Shaping a nanobody against a bacterial GCN5-related N-acetyltransferase

The target is a bacterial GCN5-related N-acetyltransferase, from a family of enzymes that transfer acetyl groups from acetyl-CoA. The site spans a phenylalanine-bearing helix, several neighboring strands and some acidic loops.

The target sequence is: MISSSAEHIRIELETPELLAEKLNAFVSEHWPSGEYDRDAMAFFLSCFETGGDAAQGWYGWYAINIDAAQGARALVGAGGYFGPPDADGIVEIGYSVLPEWQRRGYATEMVNMLVAHALSFDNISKIIAHTSAENIASVNVLTSCGFNAVATFEAKSEGNLRFEYLDRNLG

The binder is a 116-residue nanobody that starts as: QLQLVESGGGLVQAGGSMRLSCAASGSILGPLMGWHRQAPGKQRELVAAISADSTYYDDSVKGRFTISRDNTKNTVYLQMNSLKVEDTAVYYCARLAWYDNGKNYWGQGTQVTVSS

The two are predicted to dock like this:
């Protein structure tokens, strides 16, 4: 995965045709798709501009297929965080895989890499994610990556599930 | 389902101030929350967003609008100062997902009308 920067986001917003060269990867004509959209990009760009070096690595990450045996590199998705760890050492992750790349294990691989990256820092106590109960694929990805659903009254009444990775204090 | 209910809209004179509130039926601790607006004949646009420790503002409102939240009240606010006629729109509260594992949730909207 490649950590996004303000330059990457400016390219996506202003000159999207240059993204493939910047990533050294094929970029589908369907990019971006789903919830990773121009509003998300505007938010991340603002966060990079106000947070400087401390913001690096704590927002978007590009997922690149690195299977050289199959030819050129391809952008398969985006994942990352909603910002640096909070005062309690908690980070939240998210992930998206382009439809043409789904059901090939990329989401699971992305989540595992995001967890590993967060745990390389000493100030992380918990990694969380949210998904709806109806999003069975996402529930399965999180479960397979060692996340556990947290049963709360709000989660049951909303249909929105909170998942938590093992507290670092145990490790 | 998560429900978002906006309040505080209405008629205000240009140069005036108004505070919008968004009450949530579930926890908003940690989720990304935002305010969008839709003027007649225009697409809905992001105005401001807030995460645990970061905020975003569209350039058209920067310095005039402030987003905040009170997690103990499950409420998000938009303080709007120095209002202009072009701020006239229906304002929507939202719980935003930036990635496909999540889902966007939208309120019903509240009308803000700024008269000259």
């Amino acid at each position: 995965m490649i950590s996004s920067s303000a330059e990457h986001i400016r390219i996506e917003l202003e000159t999207p045709e240059l993204l493939a060269e910047k990533l050294n990867a094929f970029v589908s004509e369907h990019w971006p798709s789903g919830e990773y959209d121009r509003d998300a990009m505007a938010f991340f760009l603002s966060c990079f501009e106000t947070g400087g070096d401390a913001a690096q690595g704590w927002y978007g990450w590009y997922a690149i297929n690195i299977d050289a045996a199959q030819g050129a590199r391809a952008l398969v998705g985006a994942g990352g965080y909603f910002g640096p760890p909070d005062a309690d050492g908690i980070v939240e992750i998210g992930y998206s895989v382009l439809p043409e790349w789904q059901r090939r294990g990329y989401a699971t691989e992305m989540v595992n890499m995001l967890v590993a990256h967060a745990l390389s820092f000493d100030n992380i106590s918990k990694i969380i994610a949210h998904t709806s109960a109806e999003n069975i694929a996402s529930v399965n990805v999180l479960t397979s990556c060692g996340f556990n659903a947290v049963a709360t009254f709000e989660a049951k009444s909303e249909g929105n599930l909170r998942f938590e990775y093992l507290d670092r204090n145990l490790g | 389902q998560l429900q978002l209910v906006e309040s505080g809209g209405g008629l205000v004179q240009a140069g005036g101030s108004m505070r919008l509130s968004c009450a949530a039926s579930g926890s908003i601790l940690g989720p990304l929350m935002g305010w969008h607006r839709q003027a007649p004949g225009k697409q809905r646009e992001l105005v401001a967003a807030i995460s645990a420790d970061s905020t975003y503002y569209d350039d058209s409102v920067k310095g005039r609008f402030t987003i905040s939240r009170d997690n103990t009240k499950n409420t998000v606010y938009l303080q709007m100062n120095s209002l202009k006629v072009e701020d006239t729109a229906v304002y929507y509260c939202a719980r935003l997902a930036w990635y496909d594992n999540g889902k966007n949730y939208w309120g019903q909207g509240t009308q803000v009308t700024v008269s000259s």

Residues are numbered sequentially along each chain, not by an antibody scheme. The binder meets the target mainly through its variable loops, CDR1, CDR2 and CDR3. Every complex here is a computed model, and every outcome is a prediction drawn from those models. Each trial is compared with the baseline, the best design so far.

What does S to M at position 27 do? The swap is predicted to be neutral. In CDR1, the binder gives up a backbone hydrogen bond to target E158, while the methionine rests against target E154 and binder I28 makes a backbone hydrogen bond there. The exchange appears even, and the baseline keeps serine.

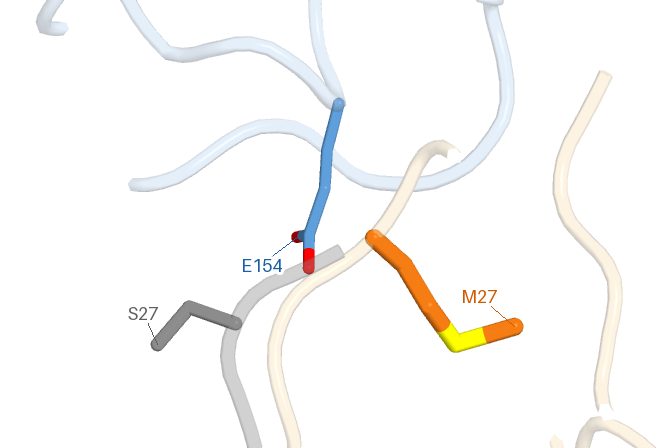
S to M at position 27 near target E154, with the old binder overlaid on the new pose, the old side chain gray, the new one orange and target residues blue. The close-ups each come from a single predicted structure, whose polar contacts are dashed; the text goes by what most predictions agree on, which may be fewer bonds.

How does A to N at position 97 fare? It is predicted to improve binding. This CDR3 alanine has no lasting contact with the target, whereas asparagine reaches target F82. Binder S51 and D53 also gain hydrogen bonds to target Y59, though binder N104 loses its bond to target E35. The larger side chain may fill spare room beside the aromatic ring. N97 joins the baseline.

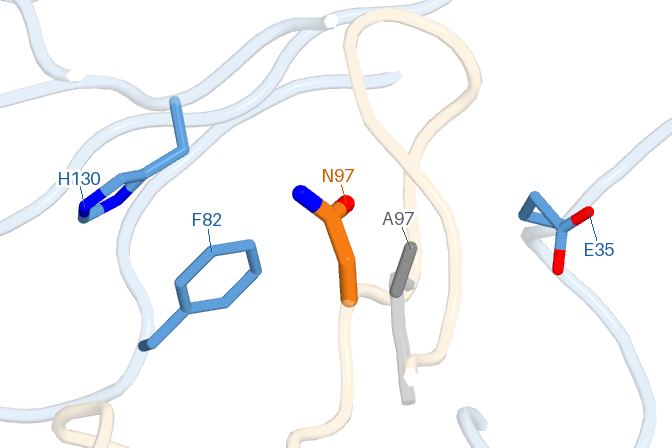
A to N at position 97, with target E35, F82 and H130.

What about P to L at position 31? This variant is predicted to bind better. The CDR1 proline lies against target F82 and E92, while leucine only grazes target E92, I128 and H130, so the benefit is probably indirect. Removing the rigid proline may let nearby residues settle: binder L29 now meets target I90, and binder R95 forms a salt bridge with target E92. L31 is carried forward.

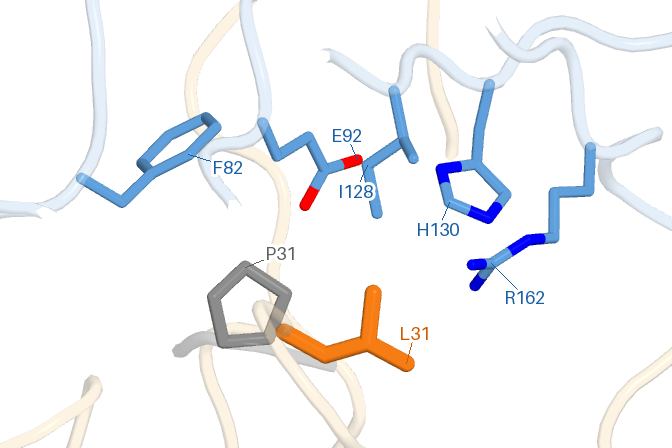
P to L at position 31, with target F82, E92, I128 and H130.

What follows from S to I at position 51 together with Y to T at position 99? The pair is predicted to impair binding. In CDR2, isoleucine replaces a hydrogen bond to the backbone of target F82 with nonpolar contact. In CDR3, tyrosine touches target F44, A78, G79, F82, G94 and Y95, but threonine reaches only G94. Emptying that pocket is a likely cause, although the trial cannot separate the swaps. Neither is kept.

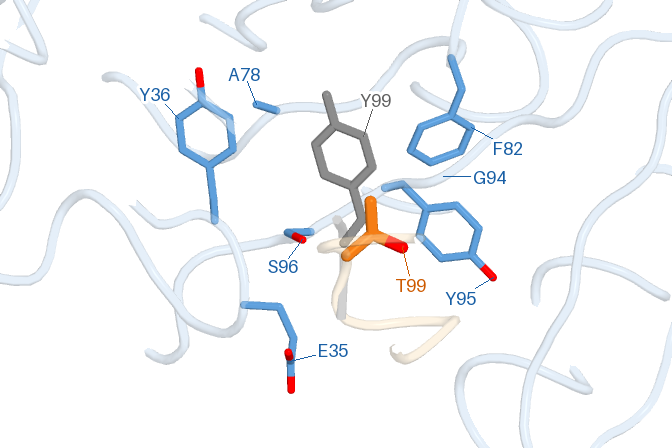
Y to T at position 99, with target A78, F82, G94 and Y95.

Does Y to W at position 56 matter? It is predicted to be deleterious. Either ring at this CDR2 position lies along target A42, F43 and S46 on the helix. Binder Q1 loses a backbone hydrogen bond to target S157, but the local contacts do not explain the result. Tyrosine stays.

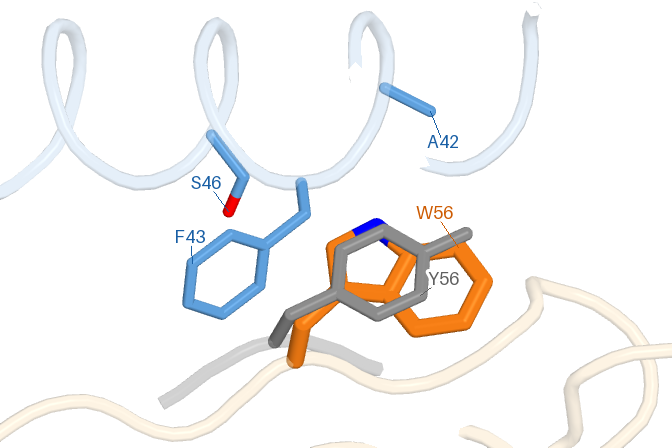
Y to W at position 56, with target A42, F43 and S46.

What happens with L to F at position 32 and N to D at position 101? The design is predicted to bind far worse. The CDR1 phenylalanine adds target F44 and Y59 to leucine's contacts. In CDR3, however, asparagine's hydrogen bonds to target Y95, H130 and T131 vanish, the aspartate sits by target G34, and the whole binder shifts. An aspartate side chain cannot donate hydrogen bonds to backbone carbonyls, which may be the trouble, though the bulkier F32 could contribute. The baseline stands.

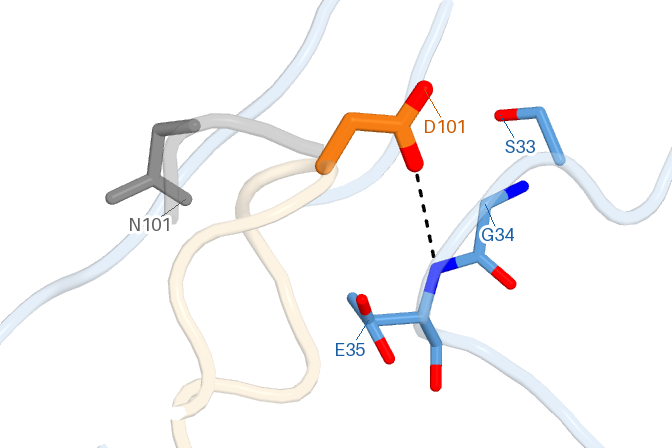
N to D at position 101 near target S33, G34 and E35, with the old binder overlaid on the new pose.

How does Y to L at position 99 turn out? It is predicted to impair binding severely. Leucine still touches target F44, G79 and F82, but lacks tyrosine's hydrogen bond to the G79 backbone and its contact with target A78 and G94. Binder D100 also loses a backbone hydrogen bond to target S96. Hydrophobicity alone seems insufficient for this pocket, and Y99 remains.

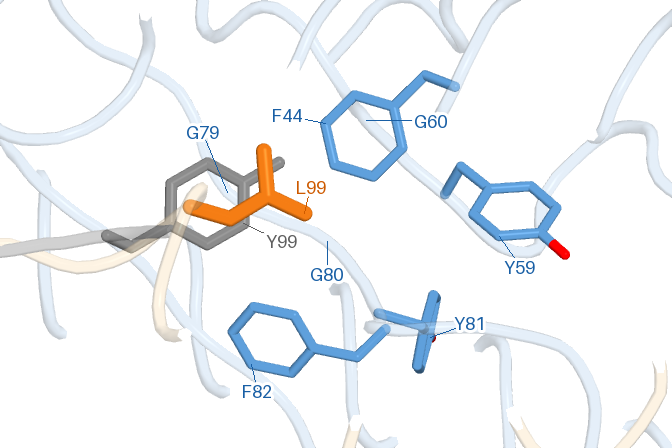
Y to L at position 99, with target F44, G79, G80, Y81 and F82.

What comes of A to N at position 52 with N to S at position 104? The combination is predicted to be beneficial. In CDR2, asparagine keeps alanine's contact with target D86 and adds hydrogen bonds to the backbone of target P84 and I90. Position 104 in CDR3 only brushes target E35, before and after. An amide suits exposed backbone, so the new bonds offer a plausible reason, but neither swap is tested alone. Both enter the baseline.

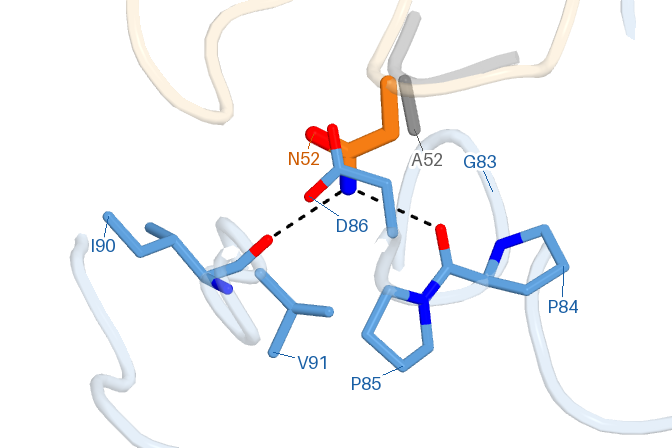
A to N at position 52, with target P84, D86 and I90.

What about W to R at position 98 plus G to S at position 102? These CDR3 swaps are predicted to be strongly deleterious. Tryptophan covers target D39, A40, F43 and F82 and pairs its backbone with target Y36. Arginine loses that pairing and lies against target Y36, M41 and F44 instead. Serine turns glycine's faint contact with target H130 into a firmer one. Losing the broad ring may be the main cost, though the effects are entangled. Both swaps are dropped.

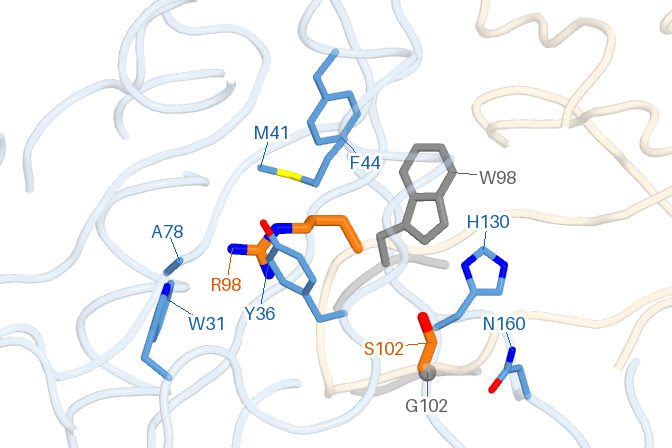
W to R at position 98 and G to S at position 102, with target Y36, M41, F44 and H130.

And G to N at position 102 by itself? Predicted binding is about unchanged. Asparagine rests against target H130 and T131, where glycine makes little contact, yet brings no clear gain. The position seems to tolerate a side chain, which casts more suspicion on R98 in the previous trial. The baseline retains glycine.

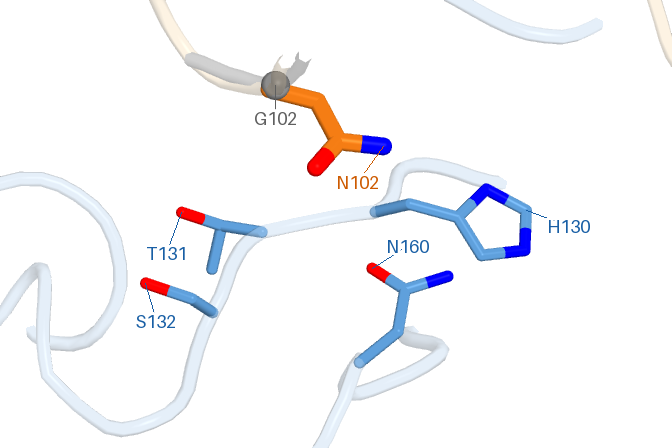
G to N at position 102, with target H130, T131, S132 and N160.

What does D to L at position 100 bring? The variant is predicted to bind worse. Leucine preserves this CDR3 residue's backbone hydrogen bonds to target Y95 and S96 and removes a negative charge near target E35. But it cannot make aspartate's hydrogen bond to the E35 backbone, and binder Y99 loses its contact with target F44 and its bond to target G79. Those losses seem to outweigh any relief from repulsion, so D100 stays.

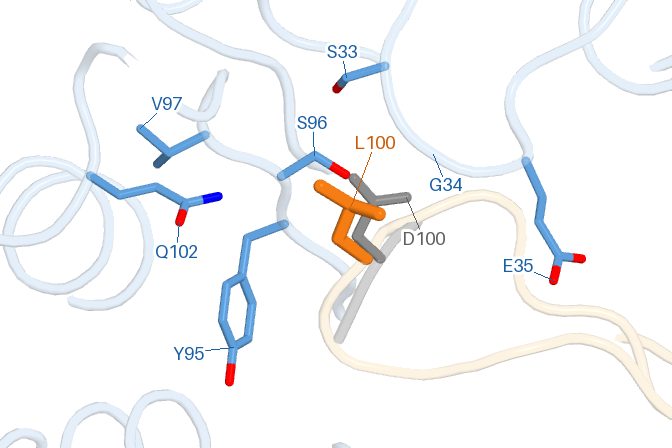
D to L at position 100, with target G34, E35, Y95 and S96.

How do L to F at position 29 and D to E at position 100 fare together? They are predicted to impair binding. In CDR1, phenylalanine meets target D88 and I90 just as leucine does. Glutamate keeps the charge but misses the hydrogen bond to the backbone of target E35, and binder Y99 again parts from target F44. Both replacements for D100 share these losses, suggesting that a short polar side chain fits best, though F29 may also matter. The baseline is unchanged.

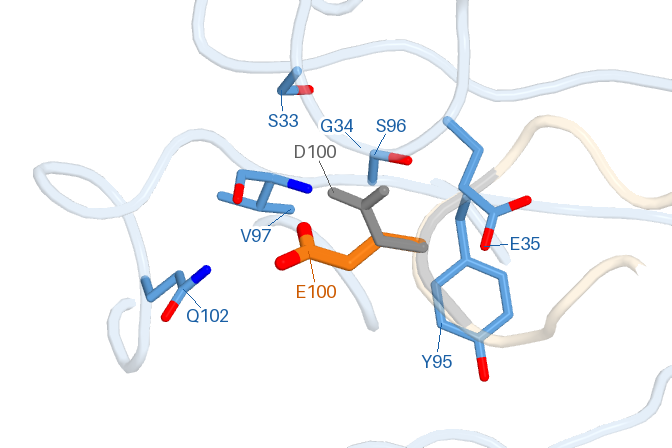
D to E at position 100, with target E35, Y95 and S96.

What is the effect of R to I at position 95? It is predicted to be deleterious. At the base of CDR3, arginine makes a salt bridge with target E92 and a hydrogen bond to target H130. Isoleucine, shorter and uncharged, finds no consistent partner. New backbone hydrogen bonds from binder L29 and N101 apparently fail to compensate, and arginine is retained.

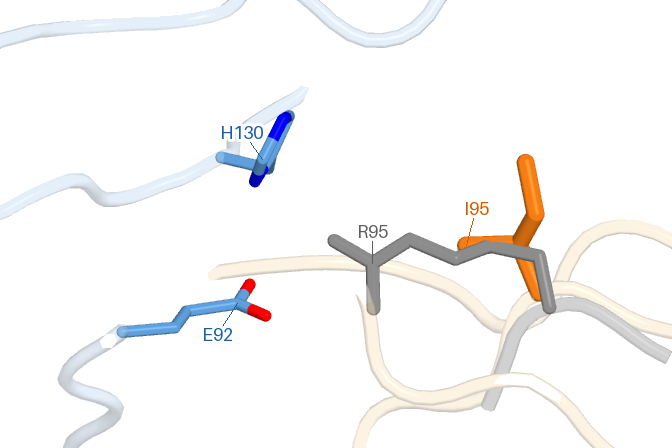
R to I at position 95, with target E92 and H130.

What results from D to S at position 53 with S to F at position 104? This design is predicted to bind worse. In CDR2, serine removes a negative charge close to target D86 and bonds to the backbone of target P84. Phenylalanine makes fuller contact with target E35. Both look helpful locally, but binder N52 loses its own bond to P84, and binder S51 no longer sits snugly against target F82. The contacts do not settle which swap is responsible, and neither is adopted.

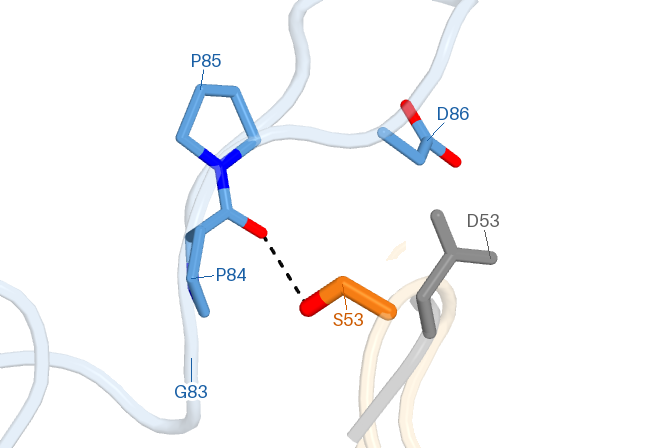
D to S at position 53, with target G83, P84, P85 and D86.

What about W to Q at position 98 alongside Y to W at position 99? The pair is predicted to impair binding greatly. Glutamine preserves the backbone pairing with target Y36 but loses target D39 and F43. The new tryptophan touches more of the pocket than tyrosine does, yet lacks the hydrogen bond to target G79, as do the other replacements at 99. Either swap could drive the decline, and both are set aside.

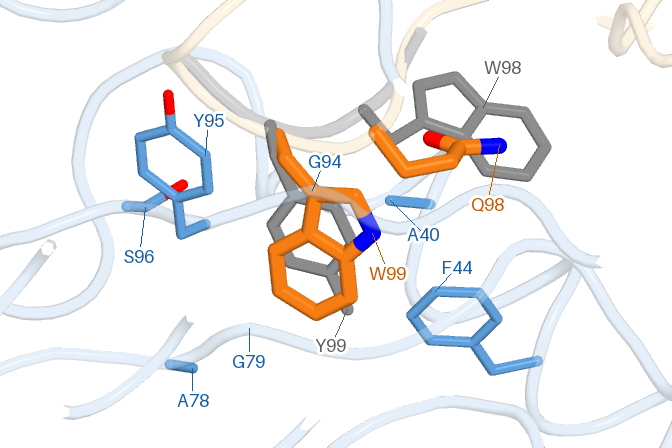
Y to W at position 99 and W to Q at position 98, with target A40, F44, G79 and Y95.

How does S to W at position 54 play out? The variant is predicted to bind far worse. This CDR2 serine nestles against target Y59 and hydrogen-bonds to it. Tryptophan lies instead against target G51, A54 and P84. Binder N52 loses its bond to target I90, and the framework's R69 loses a salt bridge with target D86. The large ring probably displaces the loop, so serine stays.

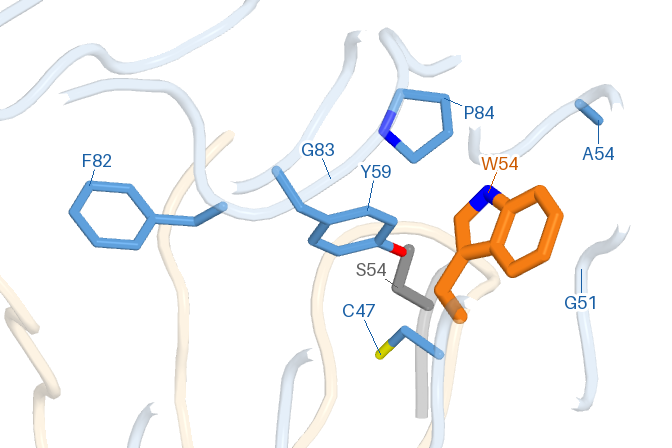
S to W at position 54, with target G51, A54, Y59 and P84.

The best design overall carries P to L at position 31, A to N at position 52, A to N at position 97 and N to S at position 104. It is predicted to bind far better than the start, and its interface is modeled with confidence.

Its sequence is: QLQLVESGGGLVQAGGSMRLSCAASGSILGLLMGWHRQAPGKQRELVAAISNDSTYYDDSVKGRFTISRDNTKNTVYLQMNSLKVEDTAVYYCARLNWYDNGKSYWGQGTQVTVSS

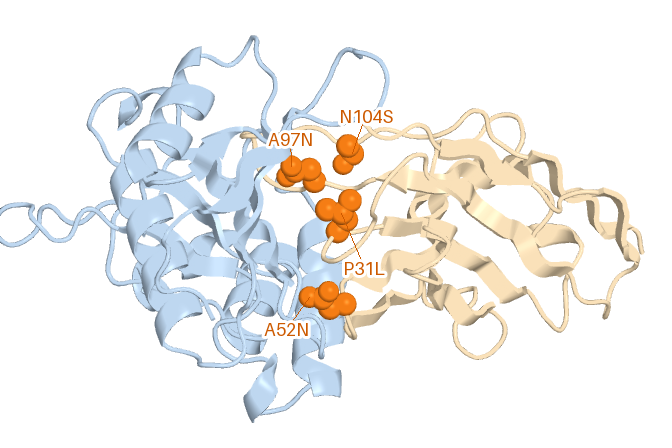
The whole final complex, with the target pale blue, the binder pale orange and side chains that differ from the start as orange spheres.

The predictions favor a binder anchored by CDR3. They prefer tryptophan at 98 against the target helix, and tyrosine at 99 to fill the pocket while bonding to target G79. They also prefer aspartate at 100 and asparagine at 101, short polar residues that bond to the target backbone, and arginine at 95 to pair with target E92. The evidence for 98 and 101 comes only from paired swaps.

Around that anchor, the models favor leucine at binder position 31, asparagine at 97, a small polar residue at 54, tyrosine at 56 and probably an amide at 52. Positions 27 and 102 tolerate the swaps tried singly. The predictions argue against extra bulk at 54 or 56, against reshaping the aromatic pair at 98 and 99, and against giving up a well-placed hydrogen bond merely to add contact or remove a like charge.